User: What is the target, and where does the binder sit?

Reply: It is a MarR-type helix-turn-helix protein from Actinomycetes, possibly one domain of it. The binder, a nanobody, sits against a helical surface. All structures and binding effects here are computed, not measured, and may be mistaken.

User: Here are the sequences, numbered sequentially rather than by an antibody scheme.

Target: MTERDDFWLEEDELAAFMSLMSVNVRLTNILDAQLRDDAKLSFFEYTVLSRLSEAENHEMRMRDLAITANGSLSRLSQVVTRLERQGWVVRRPCPNDGRTTMAHLTDSGWDKVVETAPGHAKQARRSVIDNLTRAQIHQMTQINERIIKAIEADERYGGRY

Starting nanobody: QVQLQESGGGLVQPGGSLRLSCAASGRTNNIIAMSWFRQAPGKEREFVAVAFMGGDETFYADSVQGRFTVSRDDAKNTVYLQMNSLKPEDTAVYYCAIGGLRGGVPTPDYWGQGTQVTVSS

Predicted structure:
């Protein structure tokens, strides 16, 4: 392992960092645009609905939902309020812990997820997957897992979201 | 769990037709999609078609668009693949796959054993 000065990146390291940052912004924007056009949902709103659809009994504690949706509890609470107005989600006190709030996906919310998922998957394939070889897909998974693990382990910032 | 039973494969001449079916039984309450994949000798398994639960949404691989039709009978938890204008390159083992969402996209969680389709003169 070679030690390096902490204040600069080599040319290939800079290219990798800059391209990753560009993908992060551009991919999020195109997925959000697709969902707004096709389903009148933001990317975060669809993420919330889909995580609930994936959960046992279609419900999850709000804190756990925030973690798996990669958002703050505050942002999640605001989004869930909007989803409740649409009739897609309901909040309930947890029976075993009165201070804990559960979010539950309604039958109407399930129908919304089912009708939205095909177009979202098609966009994900068009923007990312169909442009890569099988080897690149495998390597991308490994690279992303290592980066995410390092981010989550950060003492100052890793627990924020 | 979920069990899948495919049927309808066989030998057919070029230009012919076959209809595949796949019946799902067991716990299907989180399933949003029922699909077909195929694997030709020496190739990777590839997507063929998908039918989504409760809707009219269907999607096809480019290689079969216009020749194959996927449909679903929700009451029977059964998916069908009508294959018309068959070509030798359609020769493969055809697999039924069903699943729900992971990460906001459909994923095939359960797979059938496969049924052989052979298109040969």
């Amino acid at each position: 392992m070679t030690e390096r000065d902490d204040f600069w990146l080599e040319e290939d390291e800079l290219a990798a960092f800059m391209s990753l940052m560009s993908v992060n912004v551009r991919l999020t924007n195109i997925l959000d645009a697709q969902l707004r056009d096709d389903a009148k949902l933001s990317f975060f709103e669809y993420t919330v609905l889909s995580r609930l659809s994936e959960a046992e009994n279609h419900e999850m504690r709000m804190r756990d939902l925030a973690i798996t949706a990669n958002g703050s509890l505050s942002r999640l609470s605001q989004v869930v309020t909007r989803l409740e107005r649409q009739g897609w989600v309901v909040r309930r006190p947890c029976p075993n812990d009165g201070r804990t709030t559960m979010a539950h996906l309604t039958d109407s919310g399930w129908d919304k997820v089912v009708e939205t998922a095909p177009g979202h998957a098609k966009q994900a394939r068009r923007s990312v997957i169909d442009n890569l070889t099988r080897a690149q897909i495998h390597q991308m998974t490994q690279i992303n897992e290592r980066i995410i693990k390092a981010i989550e382990a950060d003492e100052r910032y890793g627990g924020r979201y | 769990q979920v069990q899948l039973q495919e049927s309808g494969g066989g030998l057919v001449q070029p230009g012919g037709s076959l209809r595949l079916s796949c019946a799902a039984s067991g716990r299907t309450n989180n399933i949003i999609a029922m699909s077909w994949f195929r694997q030709a000798p020496g190739k990777e398994r590839e997507f063929v078609a998908v039918a989504f639960m409760g809707g009219d949404e269907t999607f096809y691989a480019d290689s079969v668009q216009g020749r194959f039709t996927v449909s679903r009978d929700d009451a029977k938890n059964t998916v069908y693949l009508q294959m018309n204008s068959l070509k030798p390159e359609d020769t493969a083992v055809y697999y039924c796959a069903i699943g729900g969402l992971r990460g906001g996209v459909p994923t095939p969680d359960y797979w059938g054993q496969g049924t052989q389709v052979t298109v040969s003169s």

The first variant mutates the binder's CDR2: E to N at position 57 and F to L at position 59. What happens?

Reply: Both original residues rest on target P118, and F59 also on K122. Predicted affinity is about unchanged. N57 keeps P118 and L59 keeps only K122, so the ring's contact with P118 seems dispensable here. The start remains the reference, the design to beat.

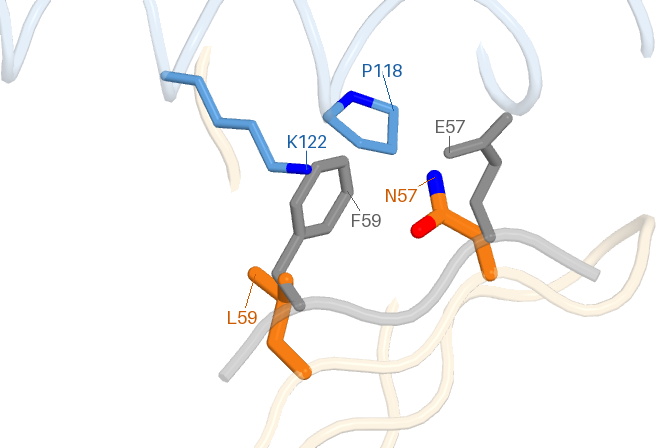
Mutations at binder positions 57 (E to N) and 59 (F to L) near target P118 and K122, with old side chains gray, new ones orange and target residues blue. Here and below, any dashes link polar atoms that lie close in one sampled model; a bond that most other predictions lack is treated as absent in the text.

User: What about F to M at position 59 with G to R at position 103?

Reply: F59 touches target P118 and K122, while G103, in CDR3, hydrogen-bonds through its backbone to target E54. Computed binding hardly moves, so the reference stays. M59 retains only K122. R103 keeps the bond and meets target R51, where like charges may offset the added packing.

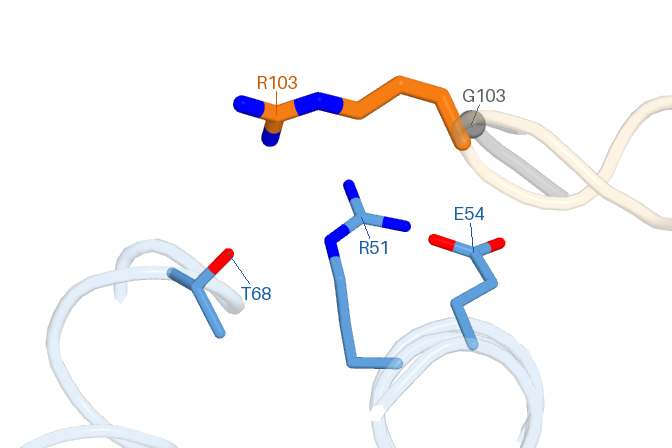
G to R at position 103, with target R51, E54 and T68.

User: And E to R at position 57 with P to T at position 108?

Reply: E57 lies on target P118, and P108 has no steady contact. This is a better predicted binder and becomes the reference. R57 only grazes target E115 and P118, and T108 stays free. Elsewhere, binder R27 gains a salt bridge and binder E44 loses one. Reversing the charge near acidic E115 may help, though neither mutation is isolated.

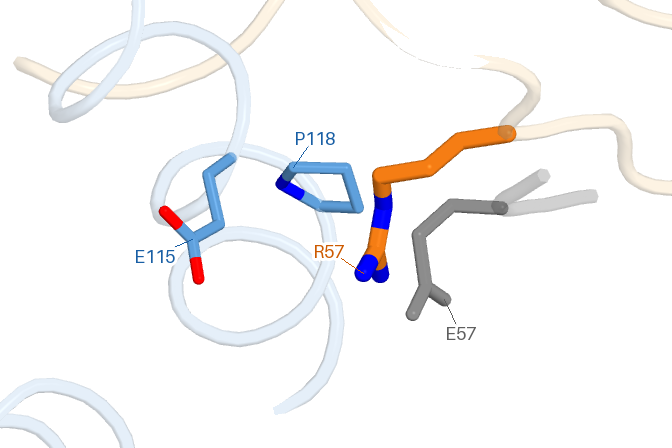
E to R at position 57, with target E115 and P118.

User: Next, M to R at position 53 and G to S at position 55?

Reply: M53 brushes target V114, and G55 makes no lasting contact. The pair is predicted to strengthen binding and is carried forward. The pose shifts: R53's backbone bonds to target W110, while S55 hydrogen-bonds to D111 and packs against V114. Binder R57 now salt-bridges target D111 and E115. This polar network probably outweighs the contacts CDR1 loses.

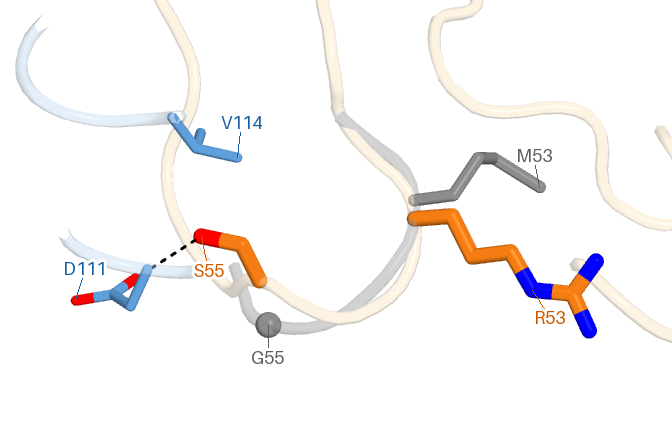
G to S at position 55 and M to R at position 53, with target D111 and V114 and the old binder overlaid on the new pose.

User: What of R to L at position 57 and P to V at position 106?

Reply: R57 pairs with those two acids, and P106 sits on target A117 and P118. Computed binding goes down sharply. L57 still touches target V114 and E115 but cannot form salt bridges, and V106 scarcely reaches A117. Either loss could contribute.

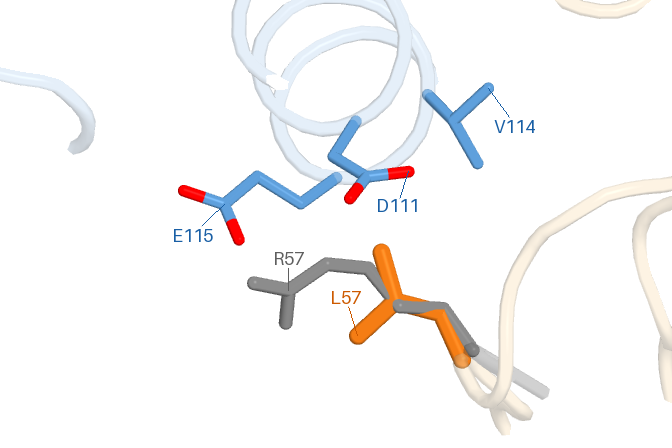
R to L at position 57, with target D111, V114 and E115.

User: Take R to W at position 53, S to N at 55, G to A at 103 and G to W at 104.

Reply: The original residues hydrogen-bond to target W110, D111, E54 and Y46, respectively. Predicted affinity is far lower. No reliable pose emerges, so contacts cannot explain it, though replacing two glycines may strain CDR3.

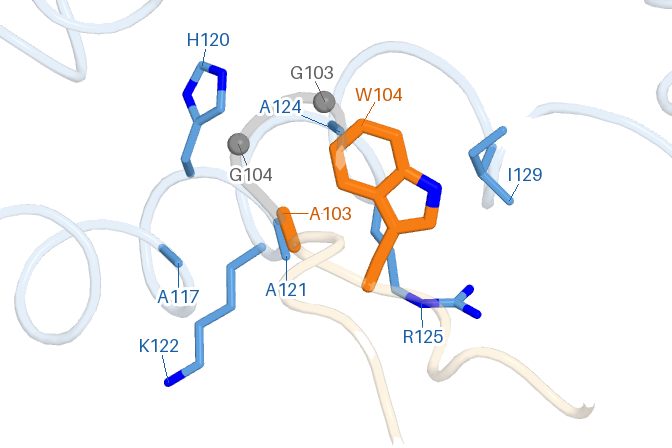
G to W at position 104 and G to A at position 103, overlaid on the reference pose near target A117, H120, A121 and A124.

User: How do F to Y at position 52 and S to E at position 55 fare?

Reply: Both old residues lean on target V114, and S55 bonds to D111. The variant is a much poorer predicted binder. Neither replacement holds a steady contact, plausibly because D111 repels glutamate and tyrosine's hydroxyl suits V114 poorly.

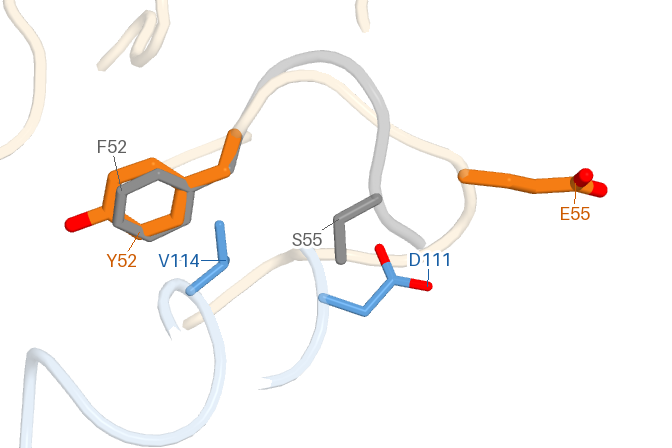
S to E at position 55 and F to Y at position 52, with target D111 and V114.

User: Consider R to E at position 57, R to Y at 102, G to L at 104 and D to G at 109.

Reply: R57 bridges target D111 and E115, R102 skims E54, G104 bonds to Y46, and D109 is free. These mutations are predicted to weaken binding greatly. The placement is uncertain, so repulsion between binder E57 and the target's acids is only a guess.

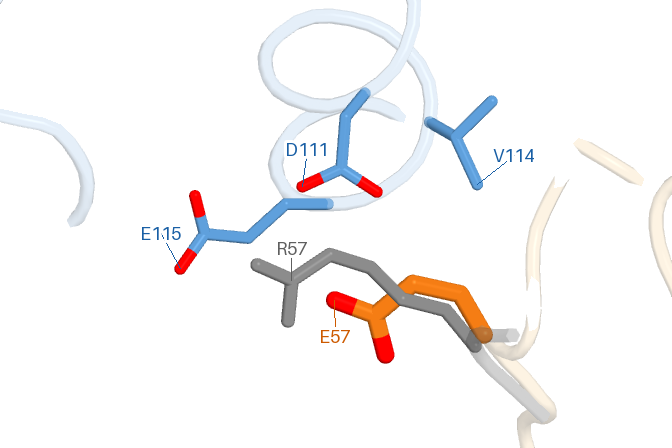
R to E at position 57, overlaid on the reference pose by target D111, V114 and E115.

User: And F to V at position 52, G to P at 54, F to L at 59 and R to L at 102?

Reply: Both phenylalanines cover target V114, with F59 also on P118. G54 and R102 lightly touch target W110 and E54, respectively. Computed binding goes down steeply, with no dependable pose to interpret. Losing both rings may leave too little hydrophobic packing.

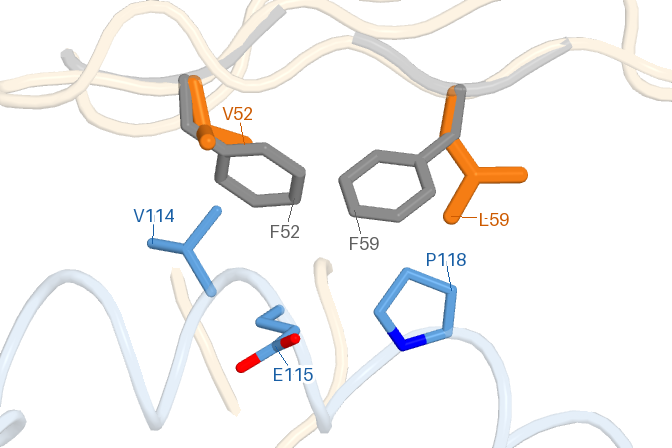
F to L at position 59 and F to V at position 52, overlaid on the reference pose by target V114, E115 and P118.

User: What about F to L at position 52, S to A at 55, R to H at 57 and G to R at 103?

Reply: The first three contact target V114, S55 and R57 also engage D111, and G103 bonds to target E54. Predicted affinity is much lower. L52 and H57 keep V114, A55 loses contact, and R103 again approaches target R51. Losing the hydrogen bond and salt bridges to the acidic patch is a likely cause.

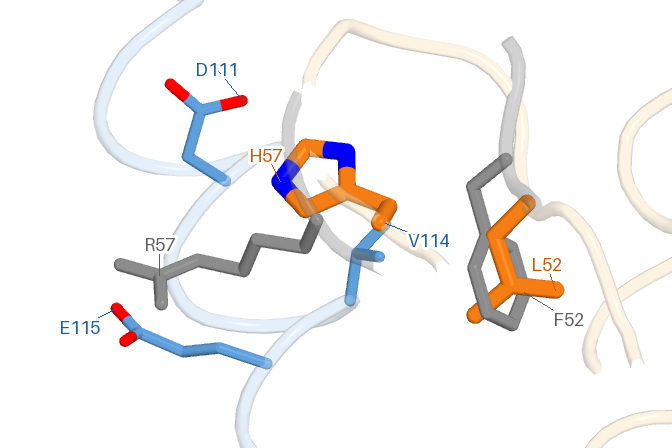
R to H at position 57 and F to L at position 52, with target D111, V114 and E115.

User: Suppose R to Y at position 53 and G to R at position 54?

Reply: R53's backbone bonds to target W110, which G54 just reaches. This is a poorer predicted binder. In a shifted pose, R54 packs on W110 and salt-bridges target D107, but Y53 makes only glancing contacts and binder S55 lets go of target D111 and V114. The new bridge apparently cannot compensate.

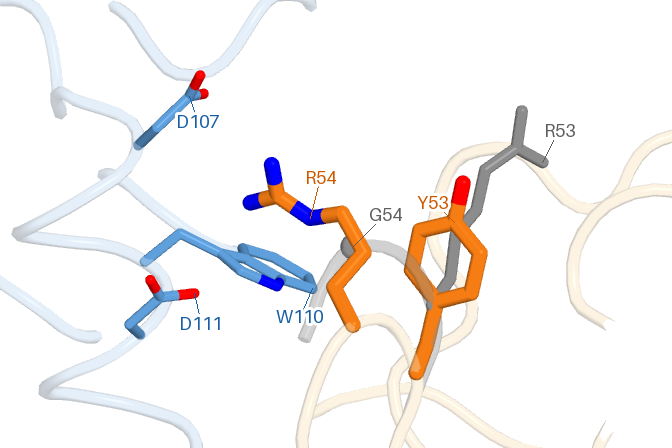
G to R at position 54 and R to Y at position 53, with target D107, W110 and D111.

User: And I to L at position 32 with G to P at position 104?

Reply: I32, in CDR1, rests on target W110, and G104's backbone bonds to target Y46. The pair is predicted to weaken binding. L32 keeps W110. P104 trades the bond for packing on target A117, H120 and A121, seemingly displacing binder V105 from the latter two.

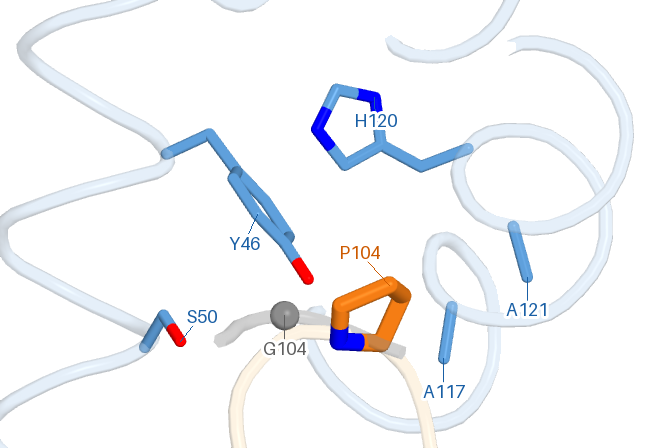
G to P at position 104, with target Y46, S50, A117, H120 and A121.

User: What do F to Y at position 52 and G to S at position 103 do?

Reply: F52 meets target V114, and G103 bonds to target E54. Computed binding goes down a long way. Both contacts survive, although binder S55 and V105 lose some packing, so the contacts leave the drop's size unexplained.

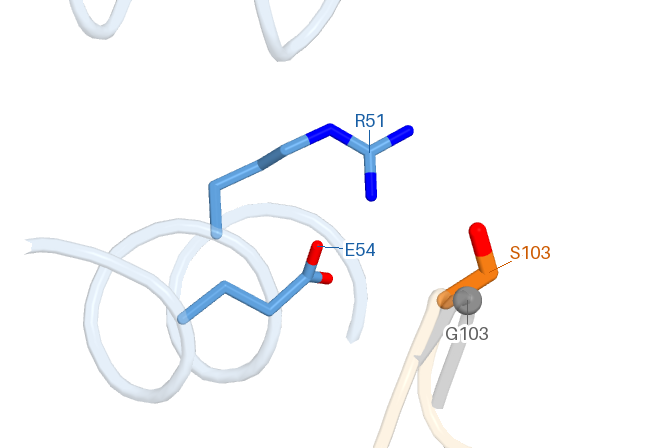
G to S at position 103, with target R51 and E54.

User: How about R to P at position 57 and F to D at position 59?

Reply: R57 holds target D111 and E115, and F59 covers V114 and P118. Predicted affinity is lower. The binder moves, putting P57 on target P118 and pairing D59 with K122. That probably fails to repay the lost bonds to W110 and the acidic patch.

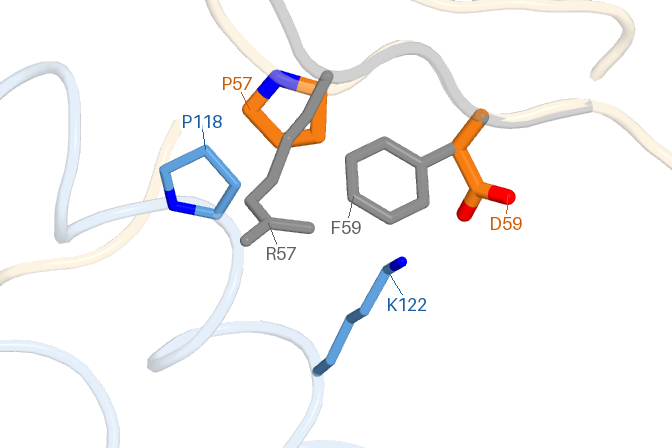
R to P at position 57 and F to D at position 59, with target P118 and K122 and the old binder overlaid on the new pose.

User: Next is N to R at position 29, I to V at 32, A to V at 33 and V to I at 105.

Reply: N29 and A33 lack steady contacts, I32 touches target W110, and V105 touches H120 and A121. Computed binding goes up, making this the reference. V32 keeps W110, I105 keeps only A121, and R29 and V33 remain free. The contacts don't account for the gain.

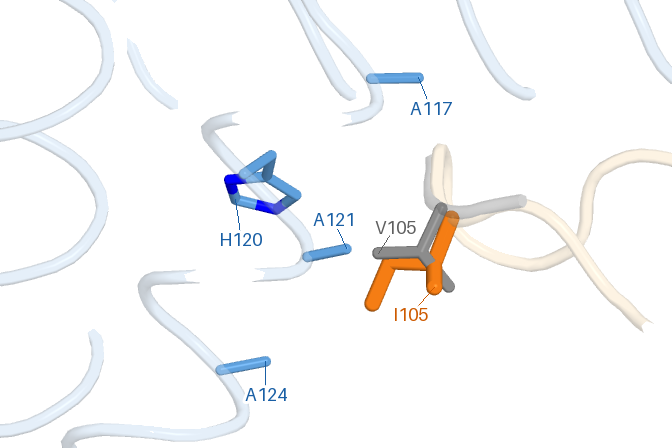
V to I at position 105, with target A117, H120, A121 and A124.

User: Then G to R at position 54, R to E at 57, I to V at 105 and T to P at 108?

Reply: G54 grazes target W110, R57 bridges D111 and E115, I105 sits on A121, and T108 is free. The result is a far poorer predicted binder. V105 keeps A121 and P108 stays free, but the pose shifts, with R54 taking over target D111 and E57 barely reaching P118 and G119. The acidic patch probably repels the glutamate.

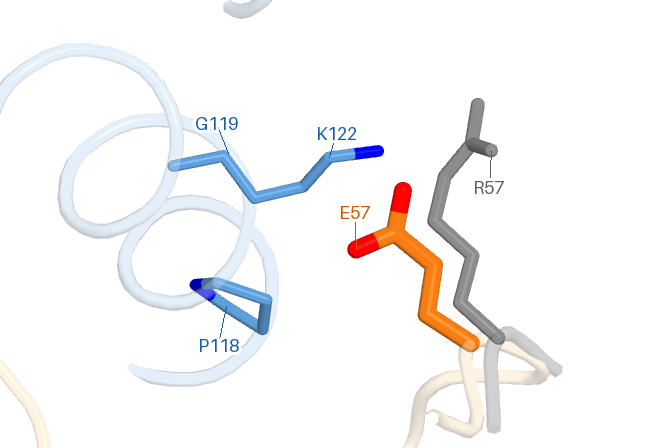
R to E at position 57, with target P118, G119 and K122 and the old binder overlaid on the new pose.

User: And L to I at position 101 with I to E at position 105?

Reply: L101 packs against target W110, and I105 against A121. Predicted affinity is markedly lower. I101 keeps W110, while E105 touches target H120 and A121 and bonds to A121's backbone. Partly burying a charge may cost more than that bond returns.

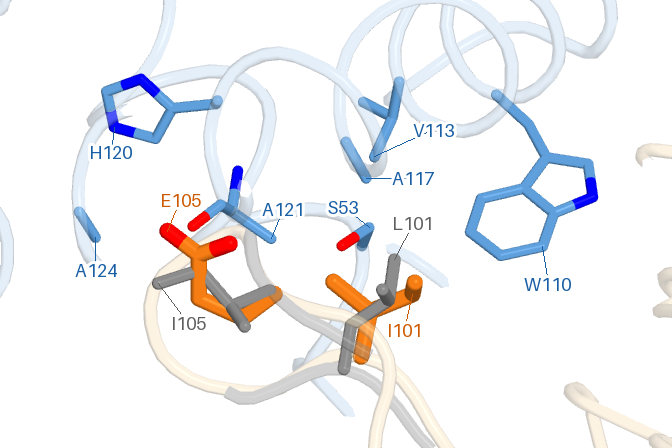
L to I at position 101 and I to E at position 105, with target residues including W110, H120 and A121.

User: What about V to G at position 32 and R to L at position 57?

Reply: V32 lies on target W110, and R57 pairs with D111 and E115. Computed binding goes down. G32 hardly reaches W110, and L57 again packs on target V114 and E115 without salt bridges. Both losses plausibly matter.

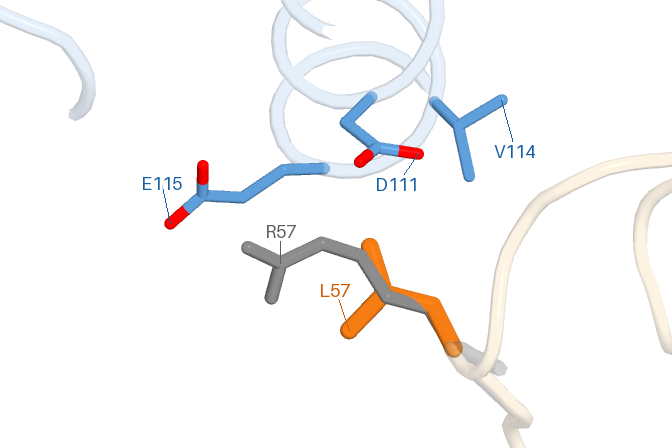
R to L at position 57, with target D111, V114 and E115.

User: Which design is best overall, and what does this target want?

Reply: The variant that introduces R29, V32, V33 and I105, and inherits R53, S55, R57 and T108, is best. It is a far better predicted binder than the start, with a confidently modelled interface.

Final nanobody: QVQLQESGGGLVQPGGSLRLSCAASGRTRNIVVMSWFRQAPGKEREFVAVAFRGSDRTFYADSVQGRFTVSRDDAKNTVYLQMNSLKPEDTAVYYCAIGGLRGGIPTTDYWGQGTQVTVSS

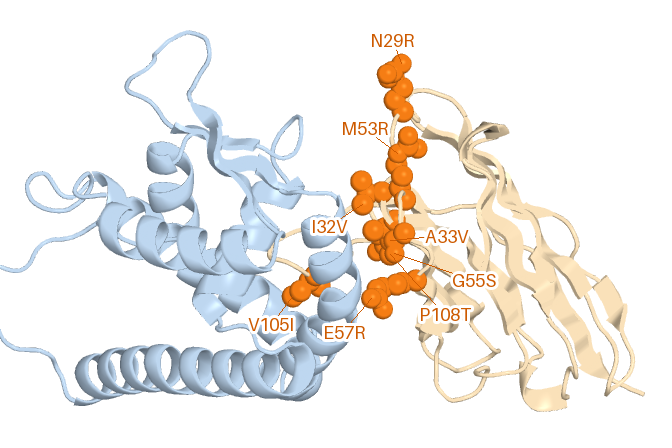
The final complex, with the target pale blue, the binder pale orange and side chains that differ from the start as orange spheres.

The predictions favor arginine at binder position 57 against target D111 and E115, a small hydrogen-bonding serine at 55, and a backbone bond from 53 to target W110. They favor hydrophobic packing around these: binder F52 and F59 on target V114, V32 and L101 on W110, and I105 and P106 on A121 and A117. Glycines at binder positions 103 and 104 supply backbone bonds to target E54 and Y46.

Since mutations come in groups, individual effects remain inferences. Still, the predictions disfavor acids at binder positions 55, 57 and 105, giving up R57, tyrosine at 52, and replacing glycine at 54 or 104.